# Side-chain replacements in a minibinder against the bacterial endoribonuclease HigB

Target sequence: MAFAKIKHRGLKEVFIKGRSSRIGYQYQANATRILDFLDVIHELEDCNGYRDFHSLKGNRKGQYAMSVSGNYRIVFTYRDGDVTIEDFADYH

Starting binder sequence: SPAEEFIKALEELQKAKTIEEIAEKLKKVYEKAEKLEKEKRFQLVVIIEKARLGLLEYLIKKGKFKMAQRLIDKILEMARKKIKEVKQ

Folding the sequences together gives this model.
Amino acid sequence: MAFAKIKHRGLKEVFIKGRSSRIGYQYQANATRILDFLDVIHELEDCNGYRDFHSLKGNRKGQYAMSVSGNYRIVFTYRDGDVTIEDFADYH
Amino acid sequence: SPAEEFIKALEELQKAKTIEEIAEKLKKVYEKAEKLEKEKRFQLVVIIEKARLGLLEYLIKKGKFKMAQRLIDKILEMARKKIKEVKQ
């Protein structure tokens, strides 16, 4: 199950090349691990209990998040068995 | 060569049919990764693969055997590709 799309250039570079100047060095290992995890899930429920996986609310309703480190998270959607990586964001 | 030894260890890991076999074979994979990492041209490849091996340990602890098998396939596939690219 490959990603349908990775909308964040820095995360795309981390996934394809293993590093990116667009992502702080301290986040890249955890971001890689999250992307590799999402790349091998069979269903959304596989995410339960991994890196604070949860549904988002408000203007991000229908999206999900996993914690990278500190306040940074990877935001993604799941549709018809496919994952789209939407954003790499700092949140409160 | 250290690169060939690392690939062989991953191929043996891919043959594992139980969580216990994965845990046992992982010891050899880490041993070979450590030796390969000493060669500067392979350092980035090994760092990336070791992060994936860490994820594999997590999946095994959670009893996600089928996800673990899929990850092992990706680990081996990427190792073969990246090592070939470095040698060219």
């Amino acid at each position: 199950m490959a990603f349908a799309k990775i909308k964040h250039r820095g995360l795309k570079e981390v996934f394809i090349k293993g590093r990116s100047s667009r992502i702080g060095y301290q986040y890249q290992a955890n971001a890689t691990r999250i992307l590799d995890f999402l790349d091998v899930i069979h269903e959304l429920e596989d995410c339960n209990g991994y890196r604070d996986f949860h549904s988002l609310k408000g203007n991000r309703k229908g999206q999900y998040a996993m914690s990278v480190s500190g306040n940074y998270r990877i935001v993604f959607t799941y549709r018809d068995g496919d994952v789209t990586i939407e954003d790499f964001a700092d949140y409160h | 060569s250290p690169a060939e030894e690392f690939i062989k260890a991953l191929e043996e890991l891919q043959k594992a049919k139980t969580i216990e076999e994965i845990a046992e074979k992982l010891k050899k994979v880490y041993e070979k990764a450590e030796k390969l990492e000493k060669e500067k041209r392979f350092q980035l490849v090994v760092i990336i693969e070791k992060a994936r091996l860490g994820l594999l340990e997590y999946l095994i602890k959670k009893g996600k055997f089928k996800m673990a098998q899929r990850l092992i396939d990706k680990i081996l596939e990427m190792a073969r590709k990246k090592i070939k690219e470095v040698k060219q």

All structures here are computed, so every effect on binding is a prediction, not a measurement.

## Mutant 1

The binder's Met78, in helix 4, has no stable target contact. What consequence does M78F have for predicted binding?

Result: Binding is predicted to strengthen, and this mutant replaces the starting design as the reference. Phe78 makes no stable contact either, but the binder's Lys66 and Arg70 now rest against target His42, suggesting an indirect benefit.

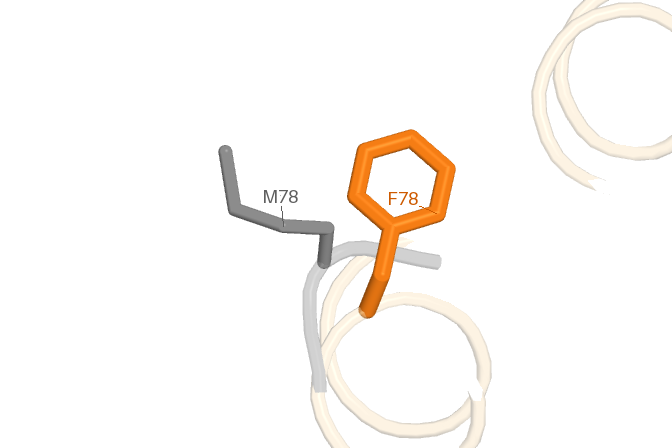
M78F, with the old side chain gray and the new one orange; target residues, blue in other close-ups, are too distant to draw. The close-ups each come from a single predicted structure, whose polar contacts are dashed; the text counts only contacts that most of the models share.

## Mutant 2

In the binder, Ile47 lacks stable target contacts, Gly54 grazes target Arg33, and Met67 lies against target Phe37, Val40, Ile41 and Asp46. Is the predicted effect of I47S/G54P/M67L on affinity enhancing, neutral or detrimental?

Result: Detrimental in the model, so the reference stays. Pro54 meets Arg33, but Leu67 keeps only Ile41 and Asp46. Among other shifts, binder Lys64 loses its salt bridge to Asp46. Branched leucine may fit less well than flexible methionine, or proline may distort helix 3.

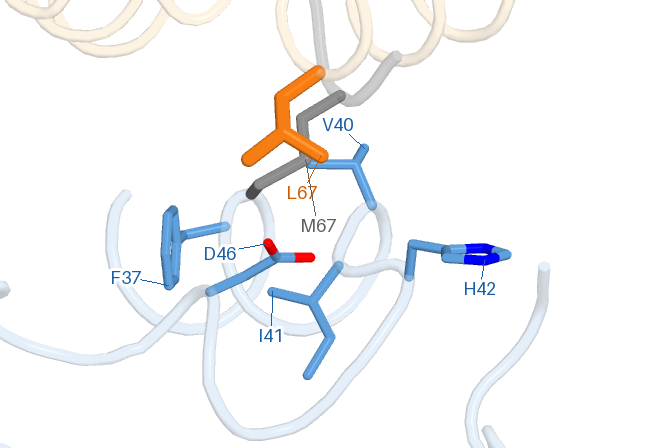
M67L with target Phe37, Val40, Ile41, His42 and Asp46.

## Mutant 3

The binder's Leu55, Leu59 and Met67 all touch target Phe37, with Leu55 also reaching target Asp36. Which direction does predicted affinity move with L55H/L59Y/M67K?

Result: Sharply downward in the prediction, and the mutant is dropped. No reliable binding arrangement emerges. More polar side chains probably suit this hydrophobic patch poorly, though their effects cannot be separated.

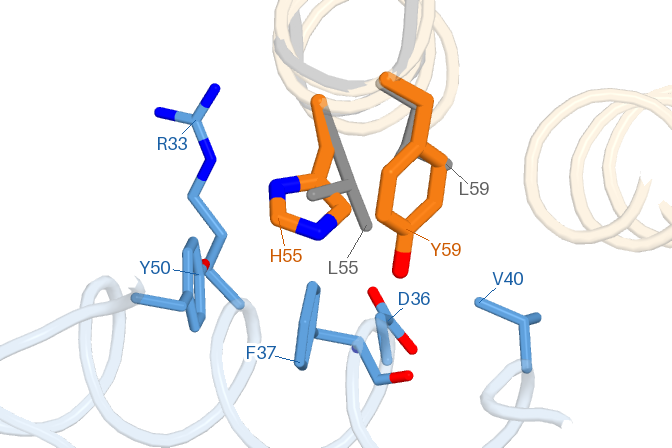
L55H and L59Y, overlaid on the reference pose, with target Arg33, Asp36, Phe37, Val40 and Tyr50.

## Mutant 4

Binder Lys40 has no lasting target contact, Tyr58 leans on target Tyr50, and Met67 covers the hydrophobic patch. Is K40E/Y58Q/M67K a predicted improvement over the reference?

Result: No, it is a large computed step backward and is discarded. The binder cannot be placed with confidence. Burying a charge at position 67 is a plausible cause, although the other replacements may contribute.

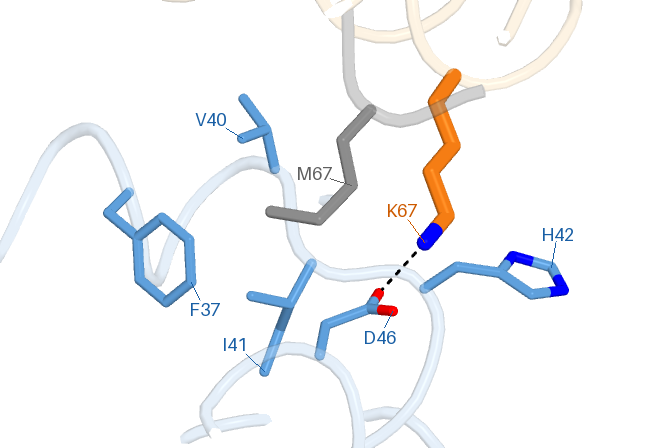
M67K with target Phe37, Val40, Ile41, His42 and Asp46.

## Mutant 5

Arg52, in binder helix 3, forms a salt bridge with target Asp36. If R52K were adopted, would it be worth keeping?

Result: Yes, predicted binding improves, and this becomes the reference. Lys52 preserves the charge and the bridge. Binder Lys74 gains a hydrogen bond to the backbone of target Met1, while binder Lys64 loses its bridge to target Asp46. This exchange does not clearly explain the gain.

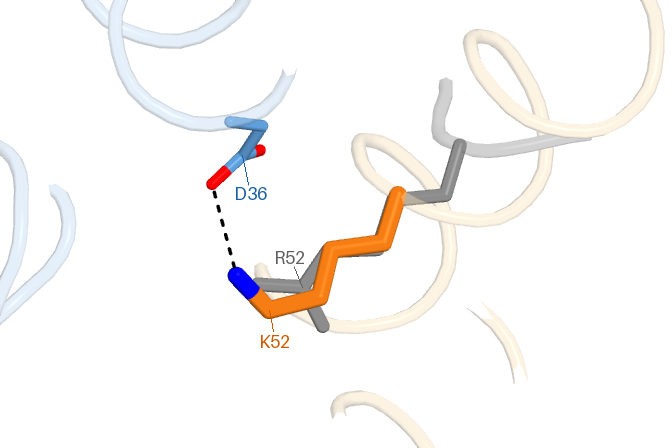
R52K with target Asp36.

## Mutant 6

Lys66, in binder helix 4, makes a backbone hydrogen bond to target His42. What does K66E do to predicted binding?

Result: Modelled binding becomes weaker, so the reference keeps lysine. Glu66 only brushes His42. The lost hydrogen bond or the reversed charge may be costly in this setting.

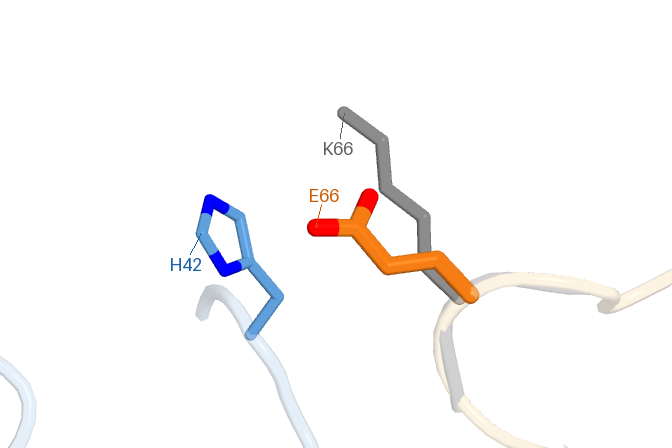
K66E with target His42.

## Mutant 7

Leu44, in binder helix 3, grazes target Lys17. Is L44I expected to be enhancing, neutral or detrimental for affinity?

Result: Neutral in the model, and it is not kept. Ile44 touches Lys17 just as lightly, so side-chain branching seems to matter little here.

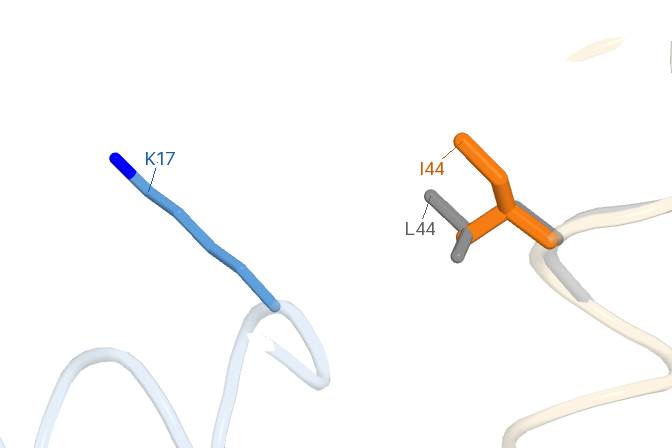
L44I with target Lys17.

## Mutant 8

Ala33, in binder helix 2, makes no persistent target contact. Which way does predicted affinity move with A33L?

Result: Nowhere; computed affinity stays about level, and the reference stands. Leu33 also fails to engage the target, which probably explains why its extra bulk adds nothing.

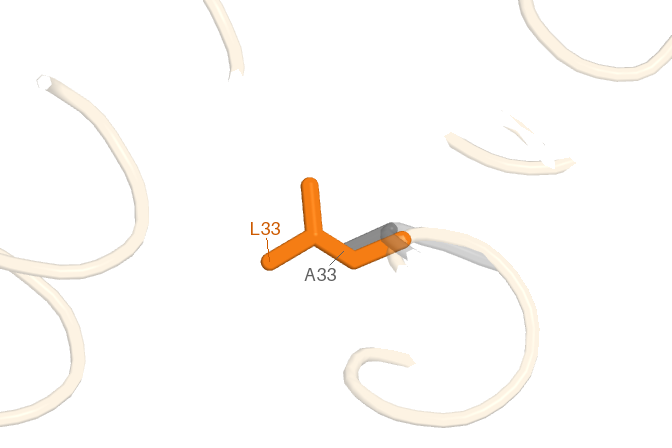
A33L, with no target residue near enough to draw.

## Mutant 9

Binder Leu55 sits against target Arg33, Asp36 and Phe37. The binder's loop residue Lys64 skims target Asp46, and its Met67 covers the hydrophobic patch. Does L55R/K64G/M67G improve on the reference?

Result: No, predicted binding falls steeply, and the mutant is set aside. No dependable complex emerges. Arginine brings charge to a nonpolar contact, while glycine removes side chains and can loosen a helix; any of these could contribute.

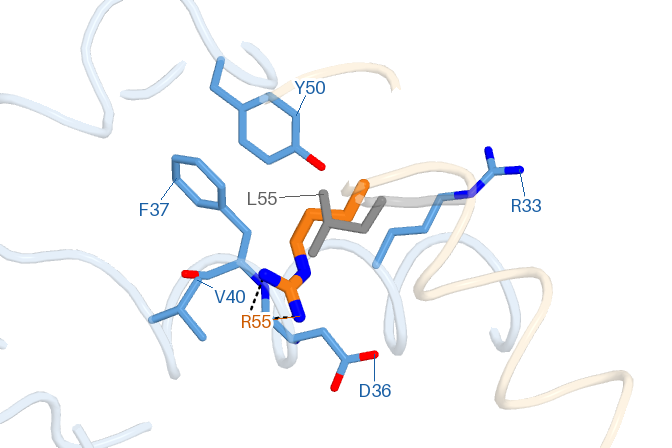
L55R with target Arg33, Asp36, Phe37, Val40 and Tyr50.

## Mutant 10

Ile60, in binder helix 3, has no regular partner on the target. Would I60V be worth keeping for binding?

Result: Not especially; predicted binding barely changes, and isoleucine stays. Val60 has no partner either, so the trimmed carbon is apparently not needed at the interface.

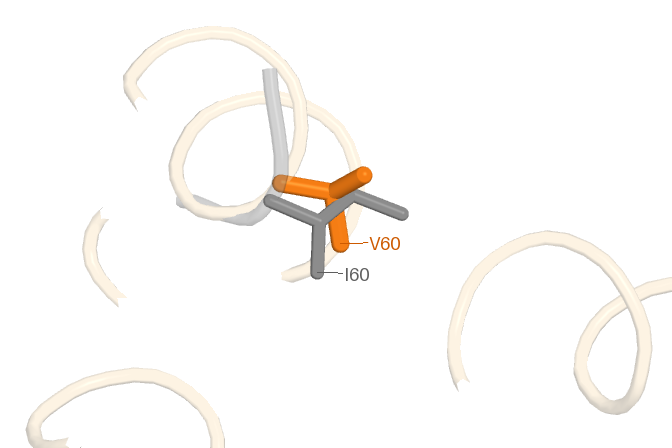
I60V, with no target residue close enough to show.

## Mutant 11

Along binder helix 3, Lys52 pairs with target Asp36, Gly54 brushes target Arg33, and Leu55 touches both of these and target Phe37. What consequence does K52R/G54D/L55R have for binding?

Result: Predicted binding becomes far weaker, with no trustworthy placement, and the reference holds. Arg52 is compatible with the starting interface, so the new charges at positions 54 and 55 are likelier causes of so large a loss.

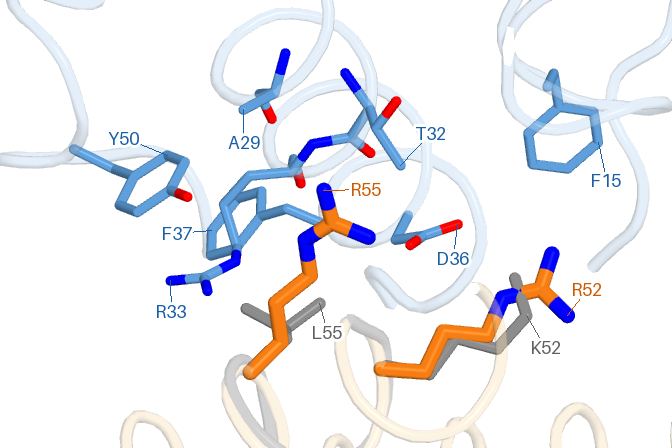
L55R and K52R, overlaid on the reference pose, with target Phe15, Ala29, Thr32, Arg33, Asp36, Phe37 and Tyr50.

## Mutant 12

The binder's Lys52 bridges to target Asp36, its Leu55 covers target Arg33, Asp36 and Phe37, and its Tyr58 meets target Tyr50. How does K52Y/L55K/Y58L rate for affinity: enhancing, neutral or detrimental?

Result: Strongly detrimental by prediction, and it is not carried forward. The binder's position becomes uncertain. Tyrosine cannot form the salt bridge, and Lys55 would put charge near Phe37, so both are suspects.

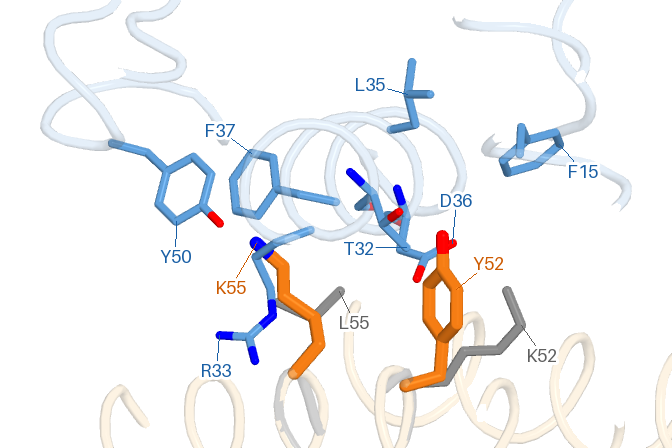
L55K and K52Y, overlaid on the reference pose, with target Phe15, Thr32, Arg33, Leu35, Asp36, Phe37 and Tyr50.

## Mutant 13

Phe65, in binder helix 4, does not consistently touch the target. In which direction does F65L move affinity?

Result: Neither; predicted affinity roughly stays put, as does the reference. Leu65 makes no consistent contact either, suggesting that the aromatic ring is dispensable.

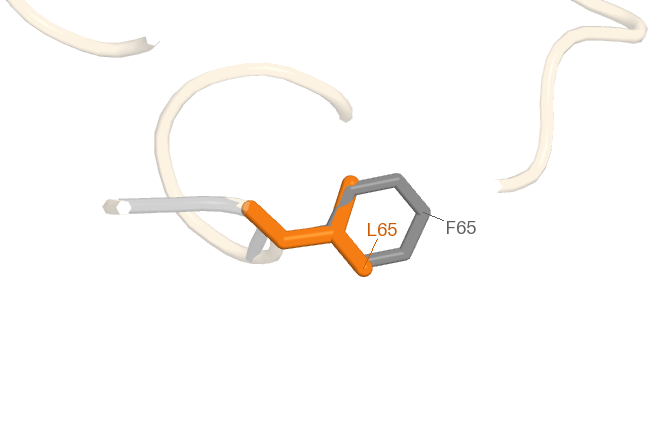
F65L, with no target residue within drawing range.

## Mutant 14

Tyr58, in binder helix 3, rests against target Tyr50. Is Y58M an improvement over the reference?

Result: No, predicted binding is on par, and tyrosine is retained. Met58 keeps the Tyr50 contact and also reaches target Phe37. A flexible nonpolar chain can apparently stand in for the ring.

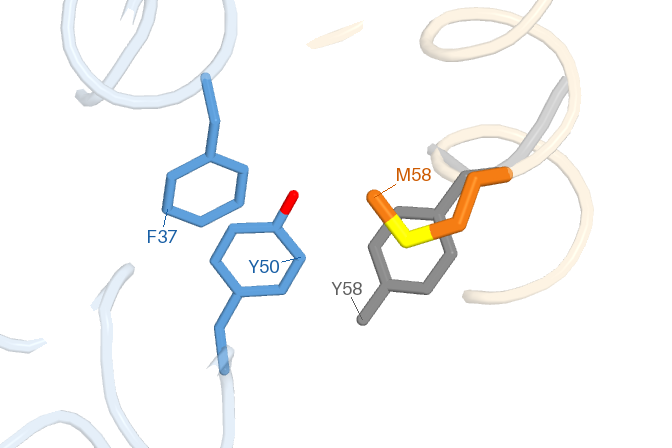
Y58M with target Phe37 and Tyr50.

## Mutant 15

In the binder, Lys52 pairs with target Asp36, Lys66 makes a backbone hydrogen bond to target His42, and Leu71 contacts target Val40. Would K52T/K66A/L71F be worth adopting?

Result: No, predicted binding declines greatly, leaving no convincing bound arrangement. Short, uncharged threonine cannot maintain the salt bridge, and phenylalanine may crowd the interface, but neither is tested alone.

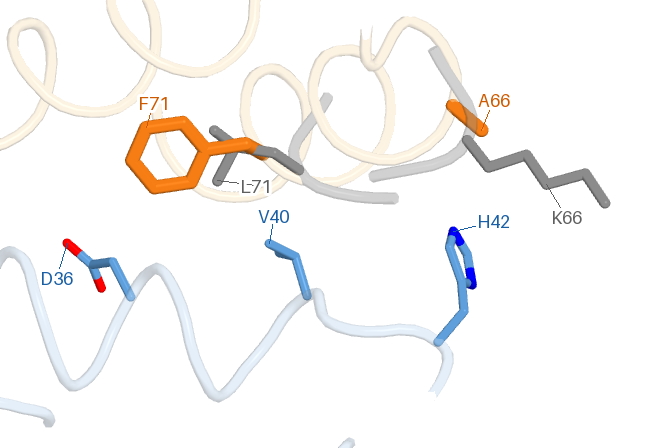
L71F and K66A with target Asp36, Val40 and His42.

## Mutant 16

Binder Glu49 has no stable target contact, and Lys66 hydrogen-bonds to target His42. Binder Arg70 lies against target Val40 and His42, hydrogen-bonding to His42 and the backbone of target Ile41. What consequence does E49M/K66E/R70K have for binding?

Result: Predicted binding becomes stronger, making this the reference. Met49 has no stable contact, Glu66 only grazes His42, and Lys70 keeps just Val40. Binder Leu71 loses Val40, and binder Lys74 its bond to target Met1. In exchange, binder Leu44 meets target Arg19, and binder Ala51 meets target Ala29 and Thr32, so helix 3 may seat better. Because K66E alone is unfavorable, the gain presumably depends on one or both accompanying replacements.

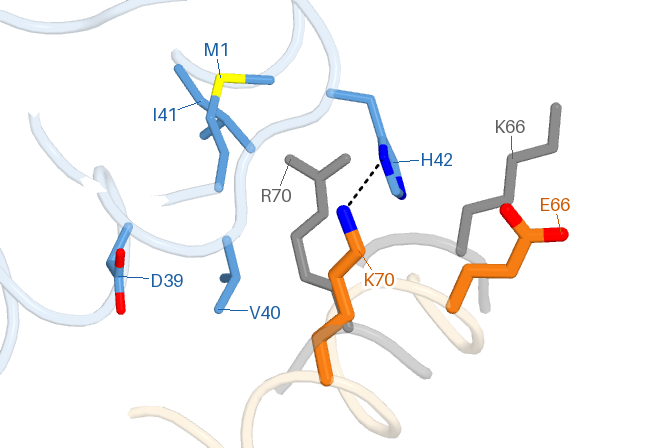
R70K and K66E with target Met1, Asp39, Val40, Ile41 and His42.

## Which design comes out best?

Mutant 16, carrying E49M/R52K/K66E/R70K/M78F, is predicted to bind far better than the start, with a confidently modelled interface.

Its sequence: SPAEEFIKALEELQKAKTIEEIAEKLKKVYEKAEKLEKEKRFQLVVIIMKAKLGLLEYLIKKGKFEMAQKLIDKILEFARKKIKEVKQ

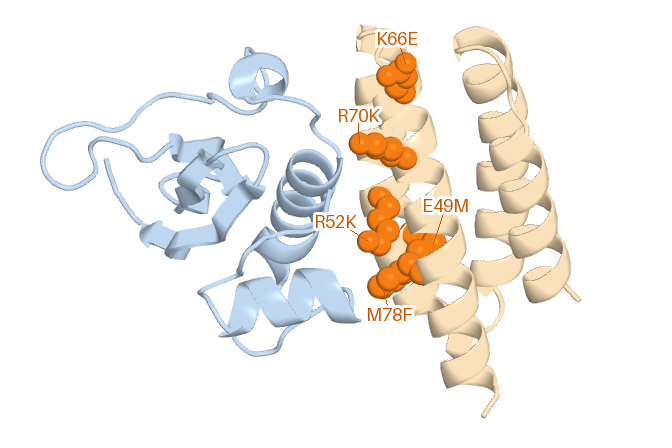
The whole final complex, with the target pale blue, the binder pale orange and side chains that differ from the start as orange spheres.

## What does HigB want from a binder?

The predictions favor nonpolar side chains on binder helices 3 and 4 covering target Phe37, Val40, Ile41 and Tyr50. The binder's Leu55, Leu59 and Met67 form this center, with tyrosine or methionine serving at position 58.

Around it, they favor positive charges facing the target's acids: binder Lys52, Lys64 and Lys74 pair with target Asp36, Asp46 and Asp39, respectively. Lysine outperforms arginine at position 52.

At the edge, phenylalanine is favored over methionine at position 78. In the final model it touches target Lys17, whose backbone hydrogen-bonds to binder Lys82. Binder Leu44 and Ile48 meet target Arg19 and Gly18, while the binder's small Ala51 nestles against target Ala29 and Thr32.

The predictions argue against putting polar or charged residues at positions 55 and 67, or removing the positive charge at 52, although these warnings come only from combined replacements. Nonpolar swaps away from the interface, at positions 33, 60 and 65, bring no predicted gain.